Scientist: How does a small helical binder cover exposed hydrophobic side chains while also satisfying the polar backbone of nearby loops? That is the problem posed by this site on a bacterial thiamine-binding protein domain-containing protein.

The target sequence is MKVIVDFCLVPIGVGVSVSKYIAECEKILAEAGLKTQLHAYGTNIEGDWEDVFKAIQRCHERVHEMGAPRISSTIRLGTRTDREQTMEDKVRSVQEKLQVT

The starting minibinder, 88 residues long, is SELVREIKAEAERILREFGKDKALVLKLMRVLFEANAYELGEEGLEELVSFFGEKLRENFGNDPTAKAVLESIKEMAAEVIAEREAAQ

Colleague: The structures are generated computationally, and all binding effects are predicted from them rather than measured. The binder's second helix lies across target Val10, Val18, Ile22 and the stretch from Leu38 to Gly42. Its first helix reaches target Val16, and its fourth meets target Tyr41.

Scientist: Is the target predicted to be bound less tightly after the binder mutations Glu34Met and Glu42Lys?

Colleague: No, more tightly, by prediction, so this variant becomes the template for further mutations. In helix 2, Met34 rests on target Val10 as glutamate did, plausibly a better match for a nonpolar partner. Position 42, in helix 3, has no stable target contact either way, and binder Arg30 loses its hydrogen bond to the target's Ala40 backbone. Neither mutation can be credited alone.

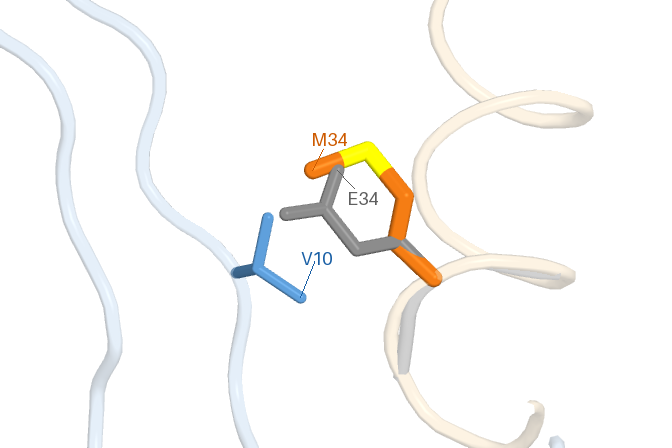
Glu34Met beside target Val10, with the old side chain gray, the new one orange and target residues blue. The close-ups each come from a single predicted structure, whose polar contacts are dashed; the discussion ignores those that don't recur across predictions.

Scientist: Would the Glu10Leu and Leu28Asn variant be expected to bind less well than the template?

Colleague: Yes, far weaker binding is predicted. In the template, Glu10 lies against target Val16, and Leu28 against target Ser19 and Ile22. The variant cannot be placed reliably on the target. A polar amide may suit Ile22 poorly, but either mutation could be responsible.

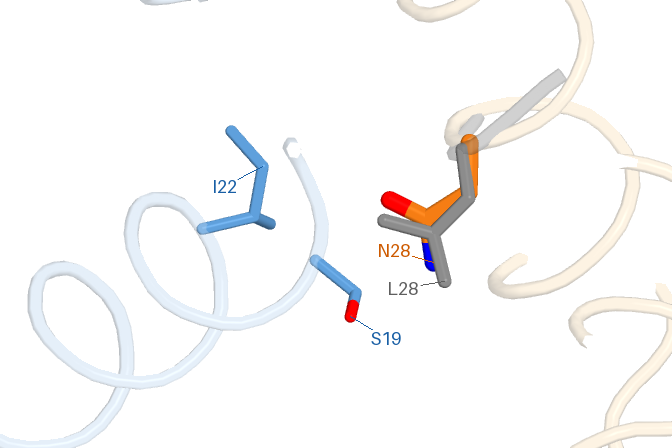
Leu28Asn, overlaid on the template's pose, near target Ser19 and Ile22.

Scientist: Would Ser72Asp leave the modelled binder holding the target any differently?

Colleague: No, essentially no differently in the prediction. Binder Ser72 only grazes target Tyr41, and aspartate makes fuller contact without evident benefit. Serine stays.

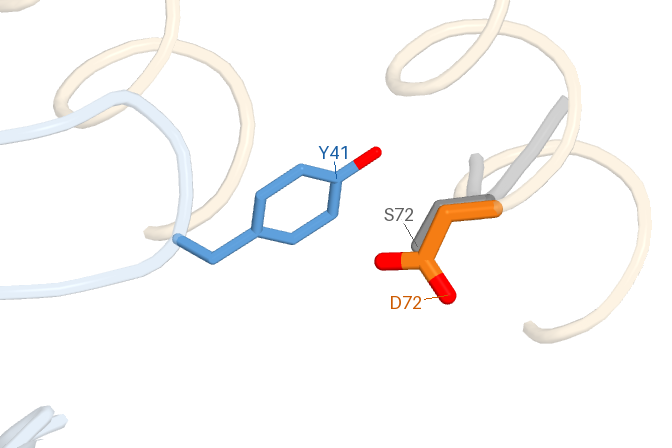
Ser72Asp beside target Tyr41.

Scientist: Will predicted binding be looser after Leu24Ile?

Colleague: No, it is modelled as about equally tight. Leu24, in helix 2, sits against target Leu38, which isoleucine only brushes, so close packing here seems dispensable. The template keeps leucine.

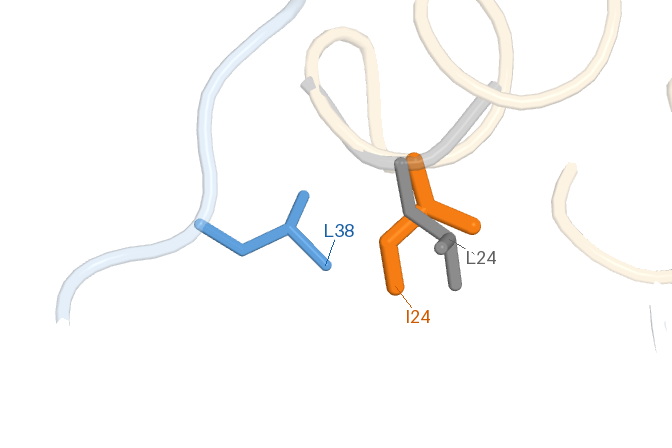
Leu24Ile beside target Leu38.

Scientist: Is poorer binding expected from Leu26Arg with Val31Thr?

Colleague: Yes, weaker binding is expected. Arg26 hardly reaches target Ala40, which leucine covered. Thr31 retains target Val18 and Ile22 but loses Val10. Other contacts shift too: binder Phe18 gains target Ser19, for example, while binder Ala23 leaves target His39. Both mutations bring polar groups to nonpolar partners, a likely cost that cannot be divided between them.

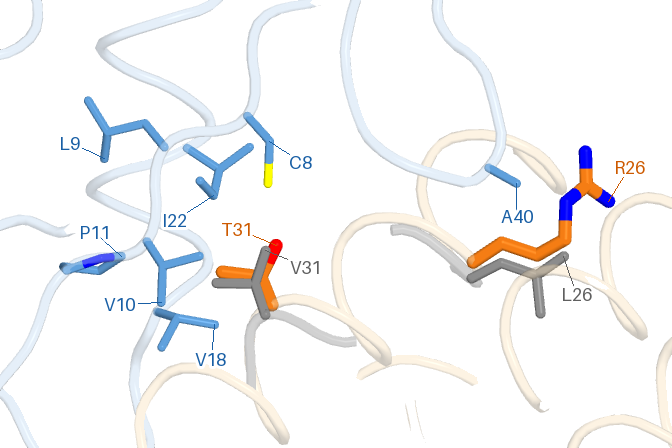
Val31Thr and Leu26Arg with target residues including Val10, Val18, Ile22 and Ala40.

Scientist: Would Arg30Ile make any difference to computed binding?

Colleague: Yes, it is predicted to weaken it. Both side chains lean on target Tyr41 from helix 2. Isoleucine, though, is shorter and cannot donate the hydrogen bond that arginine offers the Tyr41 backbone in the starting design, which may explain the loss.

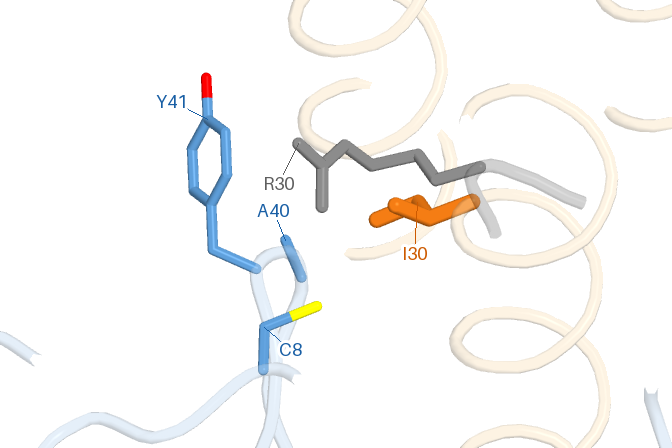
Arg30Ile near target Cys8, Ala40 and Tyr41.

Scientist: Is the target predicted to be held less tightly after Ala23Tyr and Arg30Met?

Colleague: Yes, less tightly, as computed. Binder position 23 still meets target His39, and position 30 still meets target Tyr41. Methionine, like isoleucine, lacks arginine's polar tip, consistent with that group mattering, though the new tyrosine could also contribute. The template keeps Ala23 and Arg30.

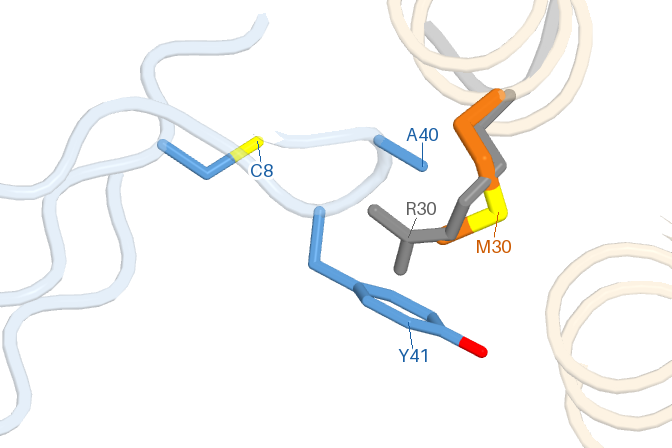
Arg30Met near target Cys8, Ala40 and Tyr41.

Scientist: Would the Ala35Leu variant be expected to bind less well?

Colleague: Yes, much weaker binding is predicted. Ala35, in helix 2, lightly touches target Val10, Pro11, Ile12 and Val18. With leucine, no dependable binding arrangement emerges. The surroundings are hydrophobic, but probably leave too little room for the larger side chain.

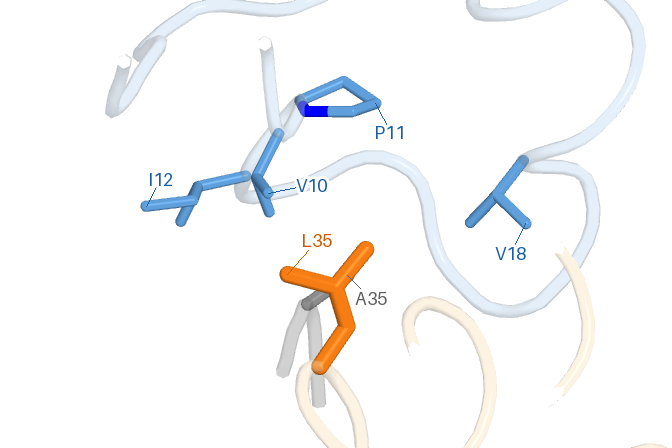
Ala35Leu among target Val10, Pro11, Ile12 and Val18.

Scientist: Would Ala68Arg change how well the target is predicted to be bound?

Colleague: No, predicted binding is essentially unchanged. The backbone of Ala68, in helix 4, hydrogen-bonds to target Tyr41, whereas arginine packs against that residue instead. The exchange may be roughly even, and alanine stays.

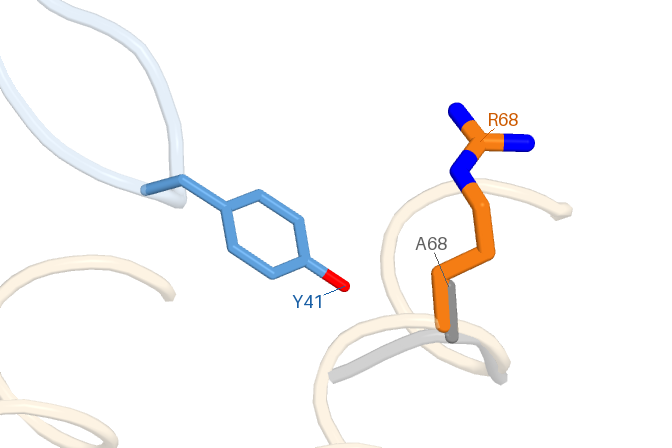
Ala68Arg beside target Tyr41.

Scientist: Will the target be bound less tightly, as modelled, after Lys27His?

Colleague: No, more tightly, according to the prediction, and this becomes the template. Lys27, in helix 2, forms a salt bridge with target Glu26, hydrogen-bonds to target Thr43 and touches target Ile22. Histidine gives those up, stays against target Leu38, Ala40 and Gly42, and hydrogen-bonds to the backbone of Ala40 and Gly42. Its compact ring may satisfy this loop while sacrificing less freedom of movement than a flexible lysine.

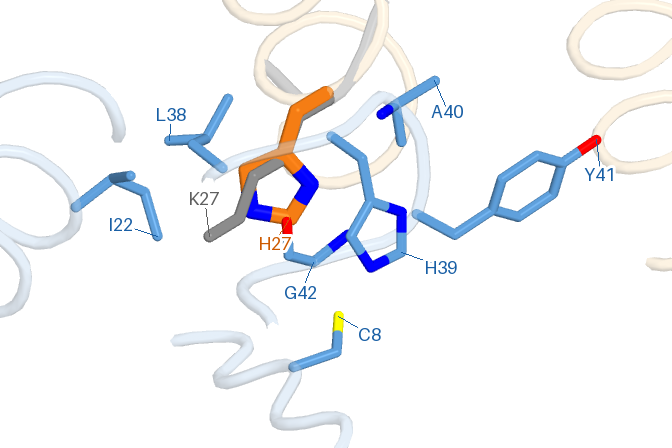
Lys27His with target residues including Ile22, Leu38, Ala40 and Gly42.

Scientist: Is Ile7Val with Ala68Gly predicted to bind less well than this template?

Colleague: No, comparable binding is expected. Val7, in helix 1, settles against target Val16, which isoleucine only skims. Gly68 preserves the hydrogen bond to target Tyr41, as a backbone interaction needs no side chain. Neither is carried forward.

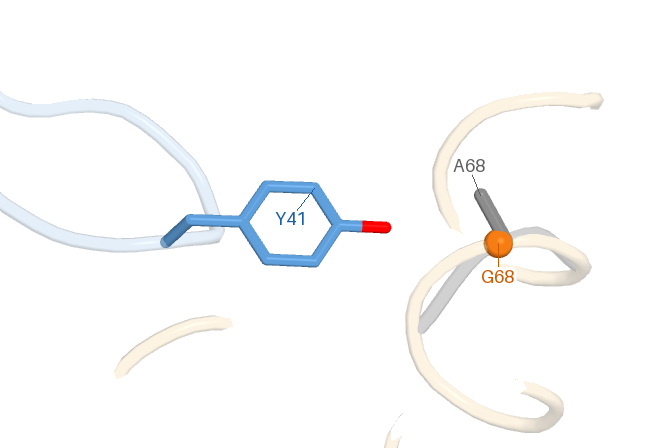
Ala68Gly beside target Tyr41.

Scientist: Would Leu3Ile and Met34Arg alter modelled binding?

Colleague: No, hardly at all in the prediction, so the template stands. Binder position 3 remains at the fringe of target Val16. Arg34 keeps the contact with target Val10 and adds a hydrogen bond to the target's Ser72, while binder Arg30 loses its bond to the target's Tyr41 backbone. Gain and loss may cancel, with arginine's long hydrocarbon stem standing in for methionine.

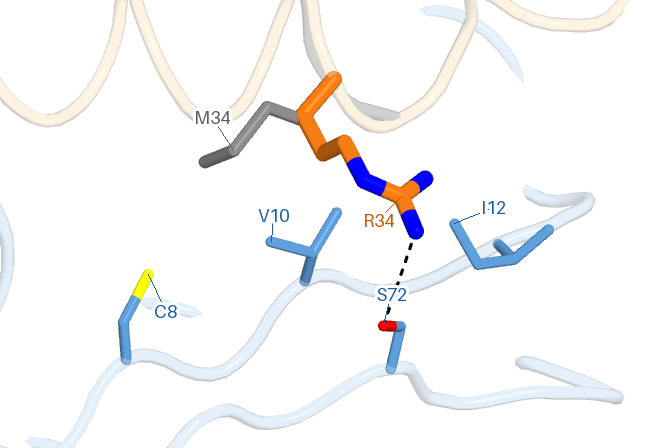
Met34Arg near target Cys8, Val10, Ile12 and Ser72.

Scientist: Will predicted binding be looser after Ile7Met and Leu32Tyr?

Colleague: Yes, far looser, as modelled. Met7 lies more fully on target Val16, Tyr32 keeps leucine's Val16 contact and adds target Val18, and binder Glu10 gains target Ser17. These added contacts don't explain the decline. Tyrosine might be too bulky or polar here, but its effect is not isolated.

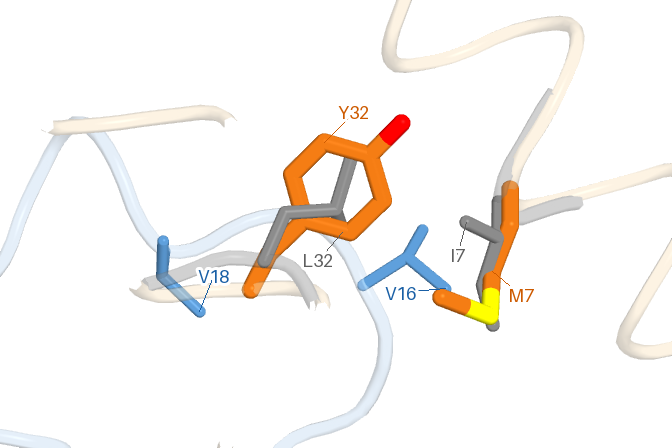
Leu32Tyr and Ile7Met beside target Val16 and Val18.

Scientist: Is weaker binding expected from Ile7Val alone?

Colleague: No, similar binding is predicted. Here valine, like isoleucine, makes only glancing contact with target Val16, suggesting that the extra carbon matters little. Isoleucine stays.

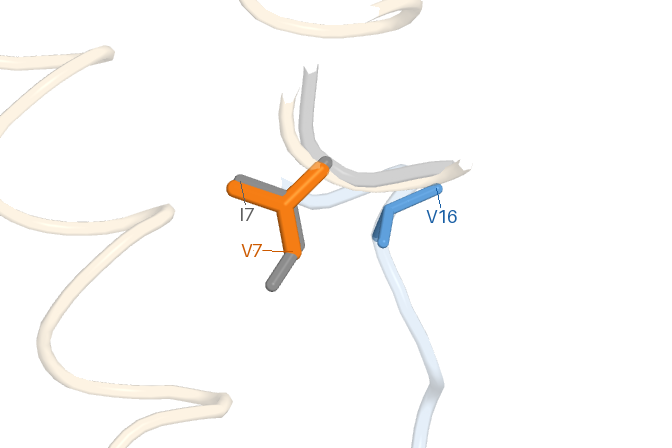
Ile7Val beside target Val16.

Scientist: Would the variant with Tyr38Glu and Ser50Glu be expected to bind any differently?

Colleague: No, computed binding is about the same. Tyr38, in helix 2, has no persistent target contact, and glutamate there just reaches target Arg70, perhaps too marginally for the opposite charges to help. Position 50, in helix 3, remains off the interface. Neither mutation is kept.

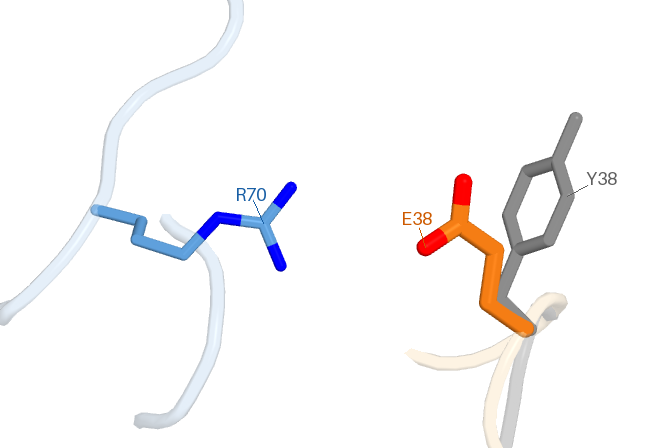
Tyr38Glu near target Arg70.

Scientist: Will the target be held less tightly, as modelled, after Gly41Ser?

Colleague: No, about as tightly, by prediction. Neither residue engages the target consistently from this binder loop, and glycine stays.

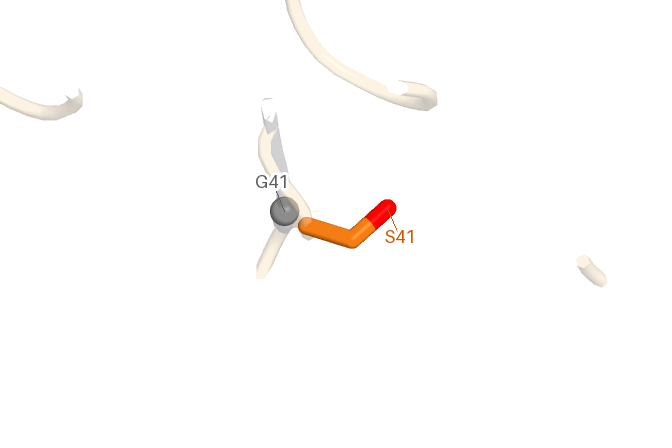
Gly41Ser, with no target residue close enough to be drawn.

Scientist: Which design comes out best overall?

Colleague: The one carrying Lys27His, Glu34Met and Glu42Lys. It has a confidently modelled interface and is predicted to bind far better than the starting design.

Its sequence is SELVREIKAEAERILREFGKDKALVLHLMRVLFMANAYELGKEGLEELVSFFGEKLRENFGNDPTAKAVLESIKEMAAEVIAEREAAQ

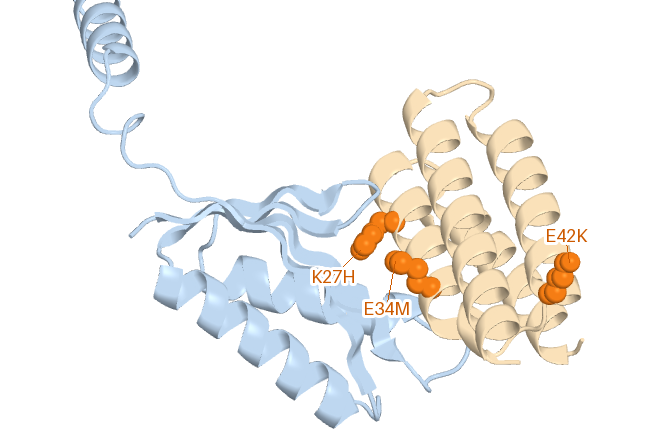
The final complex, with the target pale blue, the binder pale orange and the side chains that differ from the start as orange spheres.

Scientist: So what does this target want from a binder?

Colleague: The predictions favor a second helix that pairs snug nonpolar packing with hydrogen bonds to the target's loop backbone. On the polar side, they prefer histidine to lysine at binder position 27, facing target Ala40 and Gly42, and arginine at position 30, facing target Tyr41. The backbone of helix 4 also holds that tyrosine.

On the nonpolar side, the favored design has Leu26 on target Ala40, and Leu28, Val31 and Leu32 across the target's Val10, Val16, Val18 and Ile22 patch. Binder position 34 accepts a long side chain, methionine or arginine, while position 35 appears to need a small one. Peripheral positions tolerate the changes tried but gain little.

The predictions argue against enlarging binder Ala35 or making Arg30 nonpolar. Less certainly, because those mutations come in pairs, they also discourage polar or bulkier replacements along the binder's hydrophobic face, even when these add contacts.